# Shaping a nanobody interface

The target is the ascorbate-specific PTS system EIIA component from Pseudoclavibacter.

Target sequence: MNAQATPELQFDSTSVRLAEHALDWRQAVGQMGELLAERGFAKSGYTSNMVRVIERFGPYVVVGPGVALVHARPGEETIENGLAVITYPEGVGFGHARYDPVRVVVGMTATSASEHLKLIAALAKTFDNDAVLGELIAAASPESLVELLKPRLVAAGLLVA

Starting nanobody, numbered sequentially: QVQLQESGGGLVQAGGSLRLSCAASGQISSIDVMGWFRQAPGKEREFVALIFWRIAYPYYADSVQGRFTISRDNAETTVYLQMNSLKPEDTAVYYCAAVTYFDGIDPSDWDYWGQGTQVTVSS

Modelled complex:
Amino acid sequence: MNAQATPELQFDSTSVRLAEHALDWRQAVGQMGELLAERGFAKSGYTSNMVRVIERFGPYVVVGPGVALVHARPGEETIENGLAVITYPEGVGFGHARYDPVRVVVGMTATSASEHLKLIAALAKTFDNDAVLGELIAAASPESLVELLKPRLVAAGLLVA
Amino acid sequence: QVQLQESGGGLVQAGGSLRLSCAASGQISSIDVMGWFRQAPGKEREFVALIFWRIAYPYYADSVQGRFTISRDNAETTVYLQMNSLKPEDTAVYYCAAVTYFDGIDPSDWDYWGQGTQVTVSS
């Protein structure tokens, strides 16, 4: 078997925006799409793809108390494997009966379905820890948020230390 | 260890629906992801749908997107595959599978398998 080299996940403090505001989930997803595009992880059409995922599947993007993972399938609008985070101290309604309001929106891009699912798996394990979720919501700087997540992504084989 | 038991397969006409069930027992707290694969005669086993166990997050193969729905019960012991708008090309043995450390949708990466249940879609 000739395994493909895993493309490196792009994630640093320029992928993080703290203390943003959104009127609704559409605006929050729009802000995430802008950040992913600004970072060069996706083209502008990726925003529409993420919105369609939420319209079709509803609140499944809300994966824990106050946390949403927004994404779309790899395709023509994806450029790099990337991760971005925006925090919303006042919360944003995504429609989840138990976990709303959302205060952390994590956006992700992947160049293949395999990479996409590996990233989801790593983040799902991260959000299975209430202390981590609280620290993400309370992060004082983009750098501190990256320091919180990066060791977990390294442990999952998605980043190099 | 984890044991998986499928049920719900059968014969259905094109356009019809079936609901598959998979009961999990044993060390189910160790499960990371559960899912469904299928194998048509003469073909490789292929991914159909999965659900991340703890967060109930579903993911689907392109060929079934919008037609199939994977879910789990509140007790987290049974996984379902609701199959709507069935086509003859959906005919296959459907396998429930589980994995304790998710590393992709290749069948060789999955730890536990049920015995399979036949789904036949006639035209």

All structures and binding changes here come from computation, not experiment.

## The binder's CDR2 and CDR3 loops

Q: Binder Y59 rests against target R73 and L117, F102 against L117 and A121, and I105 grazes L117. Does the Y59L, F102Y, I105V variant hold onto the target as well as before?

A: No, it is predicted to hold on far less well. No reliable pose emerges, so the cause is unclear.

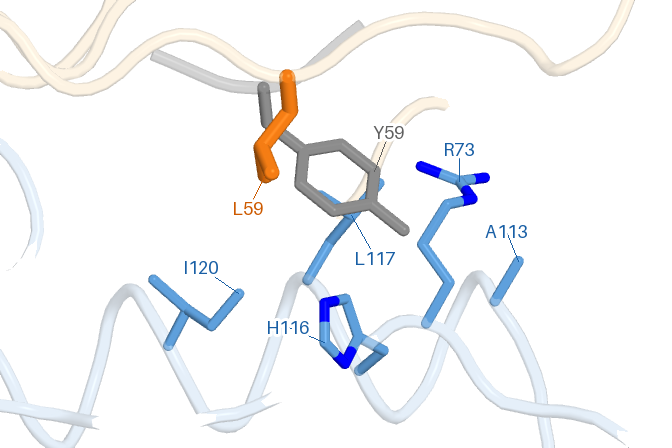
Y59L near target R73 and L117, with the old side chain gray, the new one orange and target residues blue. Each close-up shows one of several predicted models, with close polar atoms joined by dashes; the description keeps to bonds found in a majority of the models.

Q: Binder F52 contacts target L117, I120 and A121; Y57 contacts target Y60 and I120 and hydrogen-bonds to H71; T100 grazes target K125. Do F52L, Y57N and T100Y improve recognition?

A: No, predicted recognition worsens greatly. The variant cannot be placed with confidence, and no single mutation can be blamed.

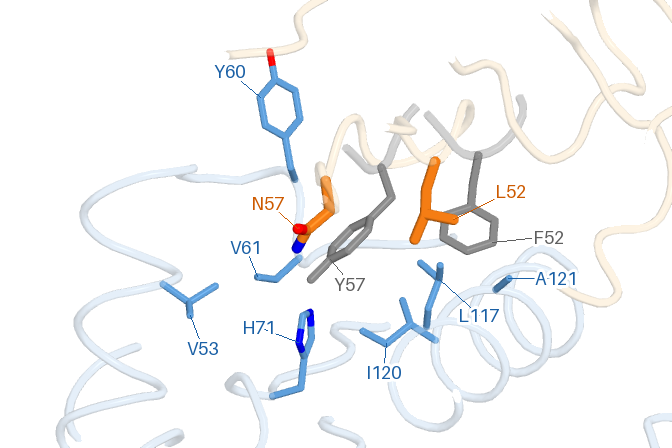
Y57N and F52L near target Y60, H71 and I120.

Q: Binder R54 forms a salt bridge with target D128. Would the R54Y variant bind less well than the starting design?

A: Yes, far less well in the prediction, with no dependable pose. This spot may prefer a flexible, positive side chain to a ring.

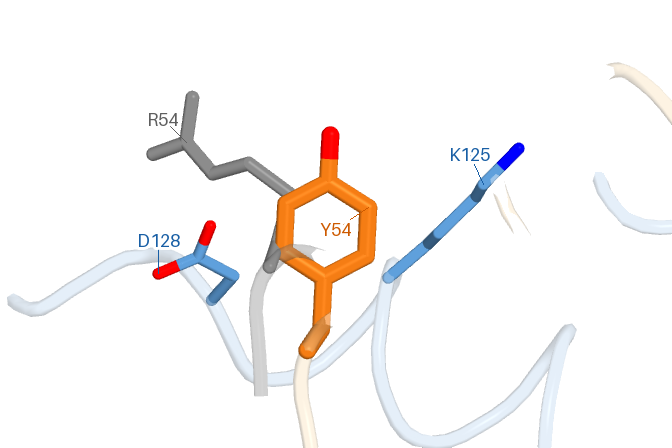
R54Y near target K125 and D128.

Q: Binder Y59 lies against target R73 and L117, and I105 brushes L117. What do Y59W and I105M do to affinity?

A: They raise predicted affinity, making this variant the current lead. W59 also reaches target A113 and H116, while M105 settles against L117. The pose shifts, costing binder Y57 its hydrogen bond and P58 and Q65 their packing. Fuller coverage of the target helix probably outweighs those losses.

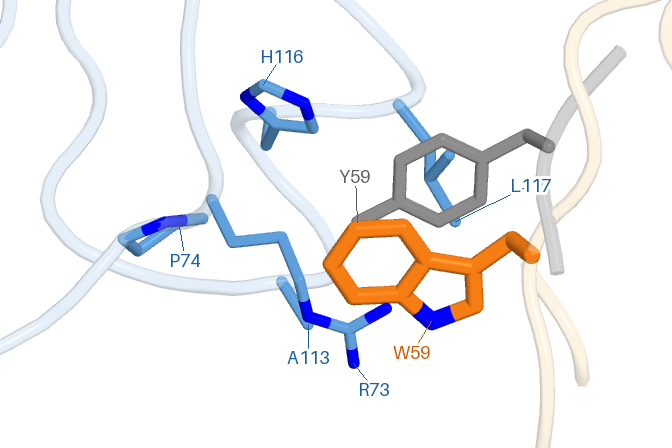
Y59W near target R73, A113, H116 and L117.

## Along the target helix around L117

Q: Binder A56 touches target Y60, and D103 forms a salt bridge with target K118. With A56G and D103N, would you call the binder stronger or weaker?

A: Stronger, as modelled, and both are kept. G56 and N103 only skim those partners, while binder R54 gains a hydrogen bond to the backbone of target A124. Glycine may let CDR2 resettle, though neither mutation is tested alone.

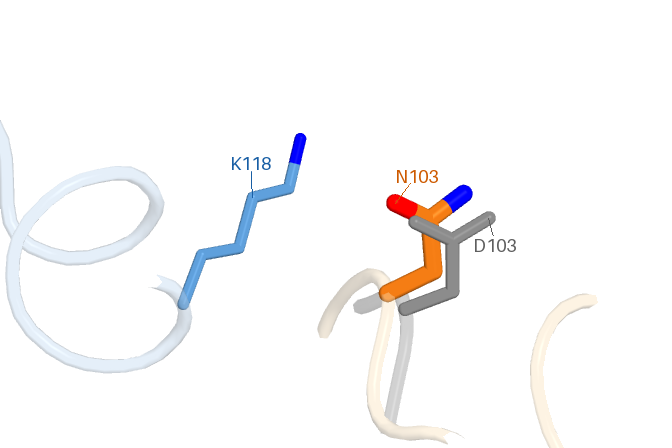
D103N beside target K118.

Q: Binder F52 sits on target L117, I120 and A121, and Y101 grazes target K125 and A156. True or false: with F52L and Y101V, binding falls below the current lead's.

A: False; predicted binding improves, and both carry forward. L52 keeps target I120 and A121, and V101 grazes K125. Binder R54 trades its backbone hydrogen bond and D128 packing for packing against target K125, and binder Q65 loses a hydrogen bond to target R73. These contacts do not readily explain the gain.

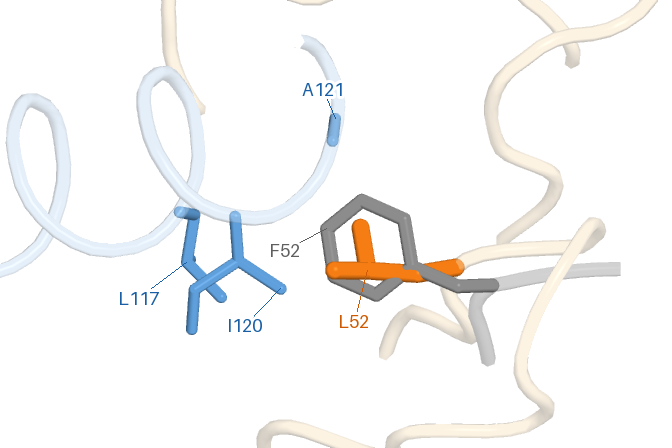
F52L near target L117, I120 and A121.

Q: Binder G104 lightly touches target S114. Does the G104S variant hold on as well as before?

A: Yes, and it is predicted to do even better, becoming the current lead. S104 still only brushes target S114, so the benefit may lie in restraining the loop.

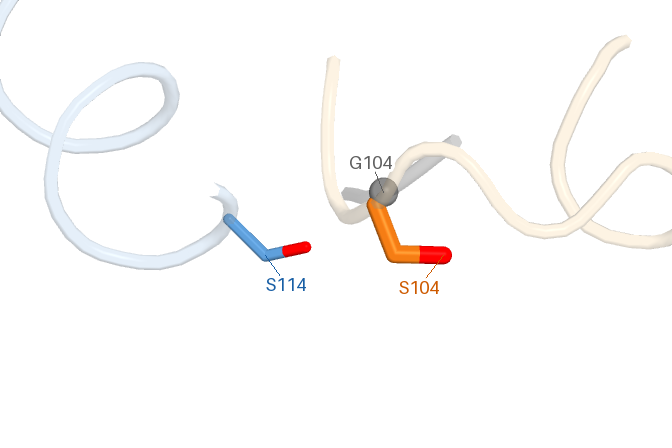
G104S beside target S114.

Q: Binder W59 spans target R73, A113, H116 and L117. Does W59S confer improved recognition?

A: No, computed recognition worsens sharply. S59 retains only target L117, suggesting that tryptophan's broad ring fills space serine cannot.

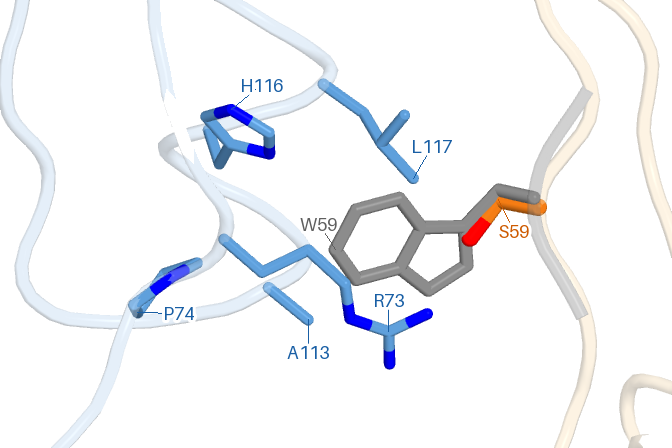
W59S near target R73, A113, H116 and L117.

Q: Binder S104 skims target S114. Would the S104H variant bind less well than the current lead?

A: No, it is expected to bind about as well, and serine stays. H104 presses against target S114, but closer contact here apparently adds little.

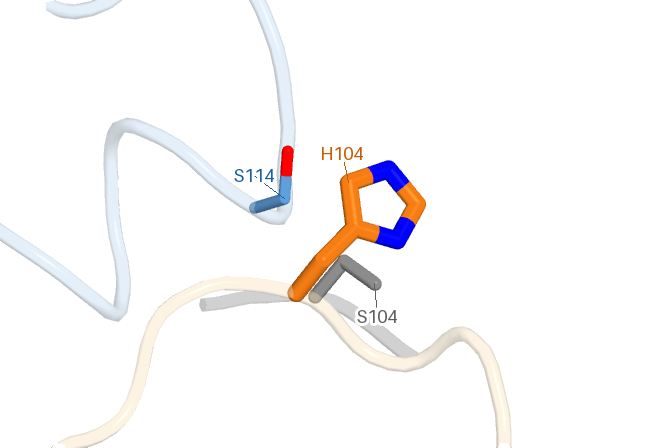
S104H beside target S114.

Q: Binder F102 leans on target L117 and K118, while S104 skims S114. What do F102I and S104D do to affinity?

A: They lower predicted affinity. I102 keeps the same partners and D104 packs against target S114. Isoleucine may fit less snugly, or aspartate may pay for shedding water; the contacts cannot decide.

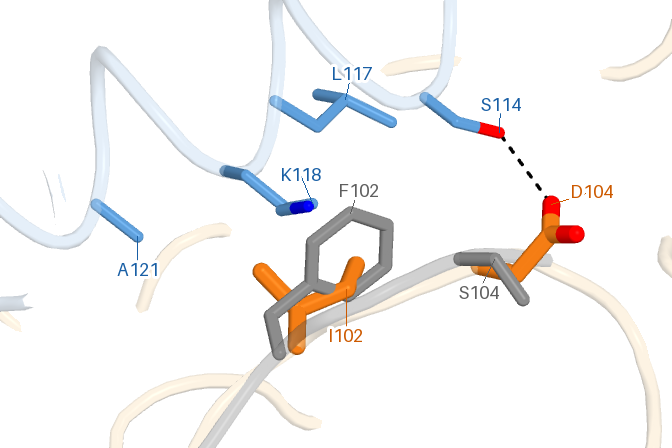
F102I and S104D near target S114, L117 and K118.

## CDR2 and its neighbours

Q: Binder L52 contacts target I120 and A121, and I55 contacts target V63 and A124. Would L52D with I55W make a stronger or weaker binder?

A: Much weaker, by prediction, with no trustworthy pose. A charge against nonpolar residues, crowding by tryptophan, or both could be responsible.

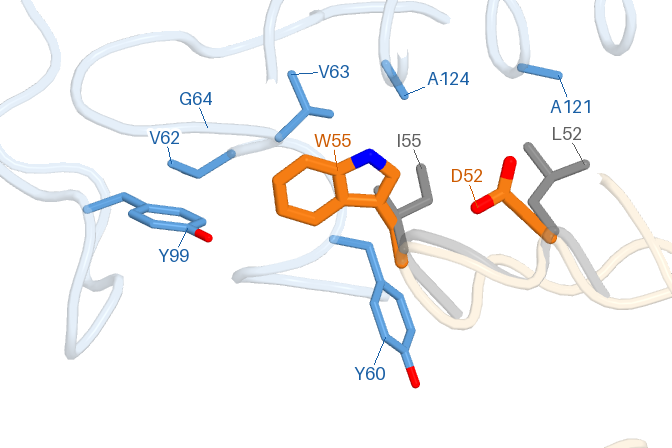
I55W and L52D, overlaid on the earlier design's pose, near target V63, A121 and A124.

Q: Binder R54 pairs with target D128 and lies against A124 and the like-charged K125; G56 has no steady contact. True or false: with R54Y and G56K, binding falls below the current lead's.

A: True, modelled binding is far poorer. Y54 keeps only target K125, and K56 finds no stable partner. Losing arginine probably contributes, since R54Y alone also fares badly.

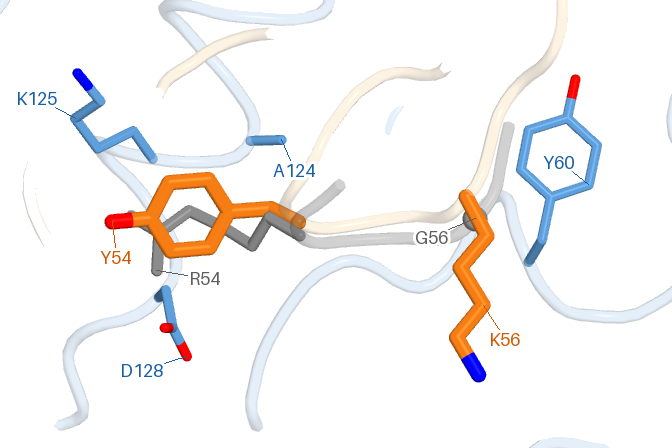
R54Y and G56K near target Y60, K125 and D128.

Q: Binder W59 covers target R73, A113, H116 and L117, and F102 meets L117 and K118. Does the W59Q, F102W variant hold on as well as before?

A: No, its predicted hold is far weaker, and its placement is uncertain. As with W59S, losing the ring is a plausible cause, though W102 may also fit poorly.

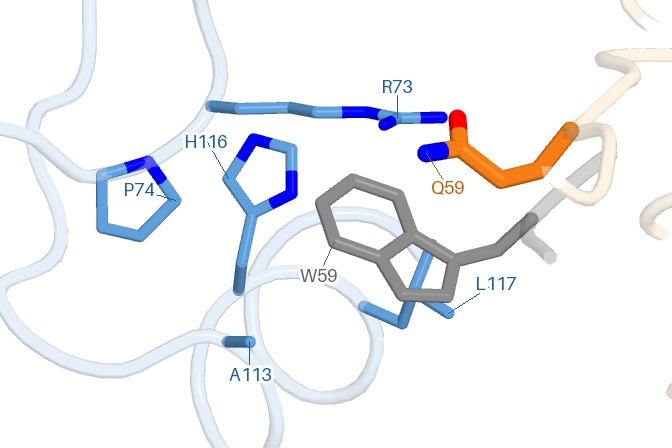
W59Q near target R73, A113, H116 and L117.

Q: Binder W59 covers that same patch, N103 grazes target S114 and K118, and S104 grazes S114. Do the reversions W59Y, N103D and S104G improve recognition?

A: No, predicted recognition worsens. Y59 misses target A113 and H116, while D103 regains its salt bridge with K118. That bridge apparently cannot offset the other changes.

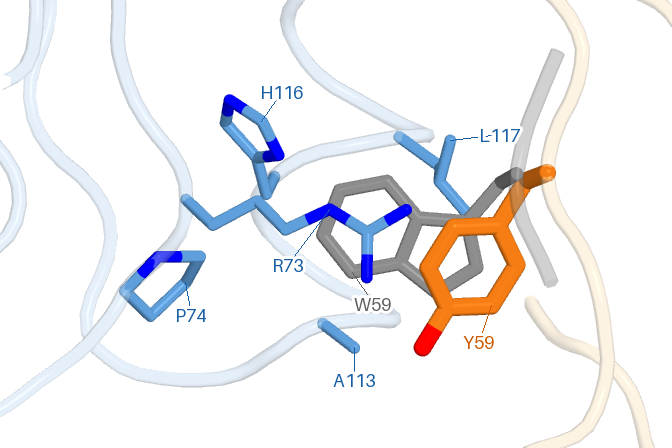
W59Y near target R73, A113, H116 and L117.

Q: Binder Y57 rests on target H71, L117 and I120, and F102 on L117 and K118. Would the Y57G, F102L variant bind less well than the current lead?

A: Yes, it is predicted to bind far less well, with no convincing pose. Shrinking both side chains may remove too much packing around target L117.

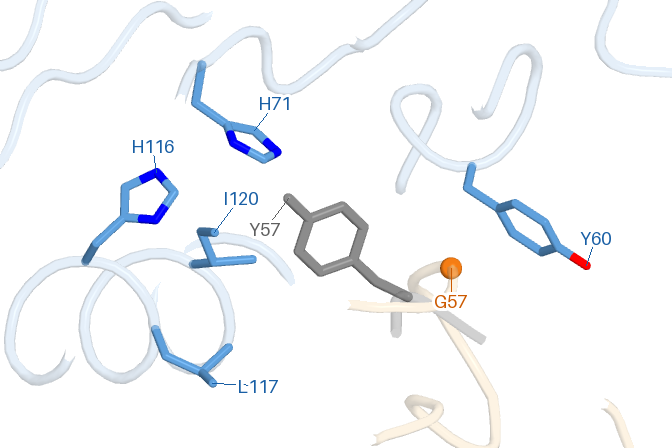
Y57G near target H71, L117 and I120.

Q: Binder R54 meets target A124, K125 and D128, and I55 meets V63 and A124. What do R54W and I55M do to affinity?

A: They lower computed affinity greatly. W54 lies against target A124 and D128 without a salt bridge, and M55 contacts target Y60, V63 and I120. An aromatic at binder position 54 again looks unsuitable, although methionine may share the blame.

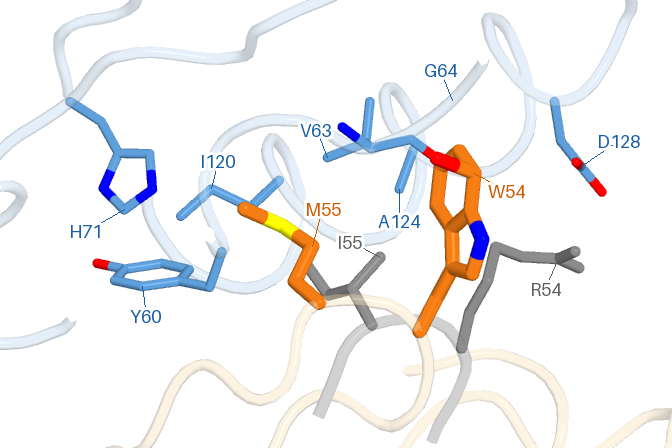
I55M and R54W near target V63, I120, A124 and D128.

Q: Binder V33 has no steady contact, Y57 rests on target H71, L117 and I120, and P58 touches target F57. With V33A, Y57L and P58T, is the binder stronger or weaker?

A: Stronger, in the prediction, and all three are kept. L57 contacts target Y60, while A33 and T58 have no steady partners. Binder D32, L52 and I55 gain packing against target A121, L117 and I120 respectively, as binder L50 leaves L117. The gain may come from this redistributed packing.

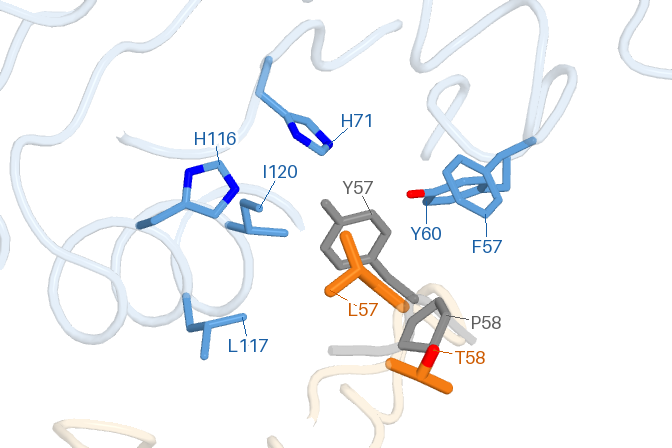
Y57L and P58T near target F57, Y60, H71 and I120.

## The whole interface

That last variant is the best overall, with a confidently modelled interface and far better predicted binding than the start.

Final sequence: QVQLQESGGGLVQAGGSLRLSCAASGQISSIDAMGWFRQAPGKEREFVALILWRIGLTWYADSVQGRFTISRDNAETTVYLQMNSLKPEDTAVYYCAAVTVFNSMDPSDWDYWGQGTQVTVSS

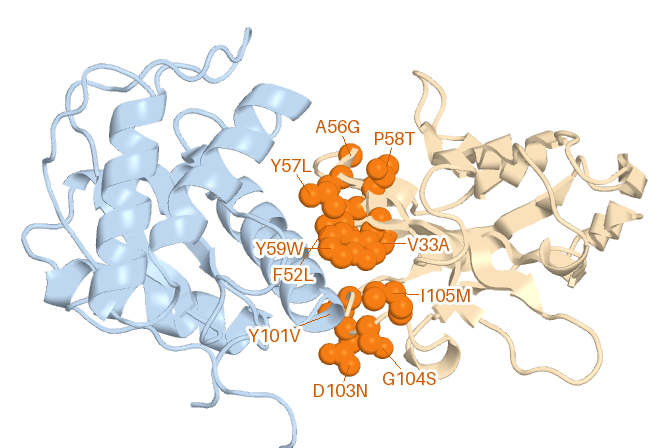
The final complex, target pale blue and binder pale orange, with side chains that differ from the start as orange spheres.

The predictions favor broad, mostly nonpolar coverage of the target helix from A113 to K125. Binder position 59 is the clearest case: tryptophan spans target R73, A113, H116 and L117, and every variant that shrinks this position fares worse. Binder L52, F102 and M105 surround target L117, while the aliphatic I55 and L57 meet target Y60. Support for these residues comes from combined mutations, so it is less direct.

Among polar positions, the predictions favor arginine at binder 54, although its salt bridge with target D128 is not among the final contacts, so charge pairing may not be the whole reason. Binder D32 pairs with target K125, neutral N103 hydrogen-bonds to target K118, and serine or histidine suits binder 104 better than glycine.

They argue against aromatics at binder 54 and small side chains at 59. More tentatively, they discourage charge at 52, extra bulk at 55, glycine or asparagine at 57, and replacing F102.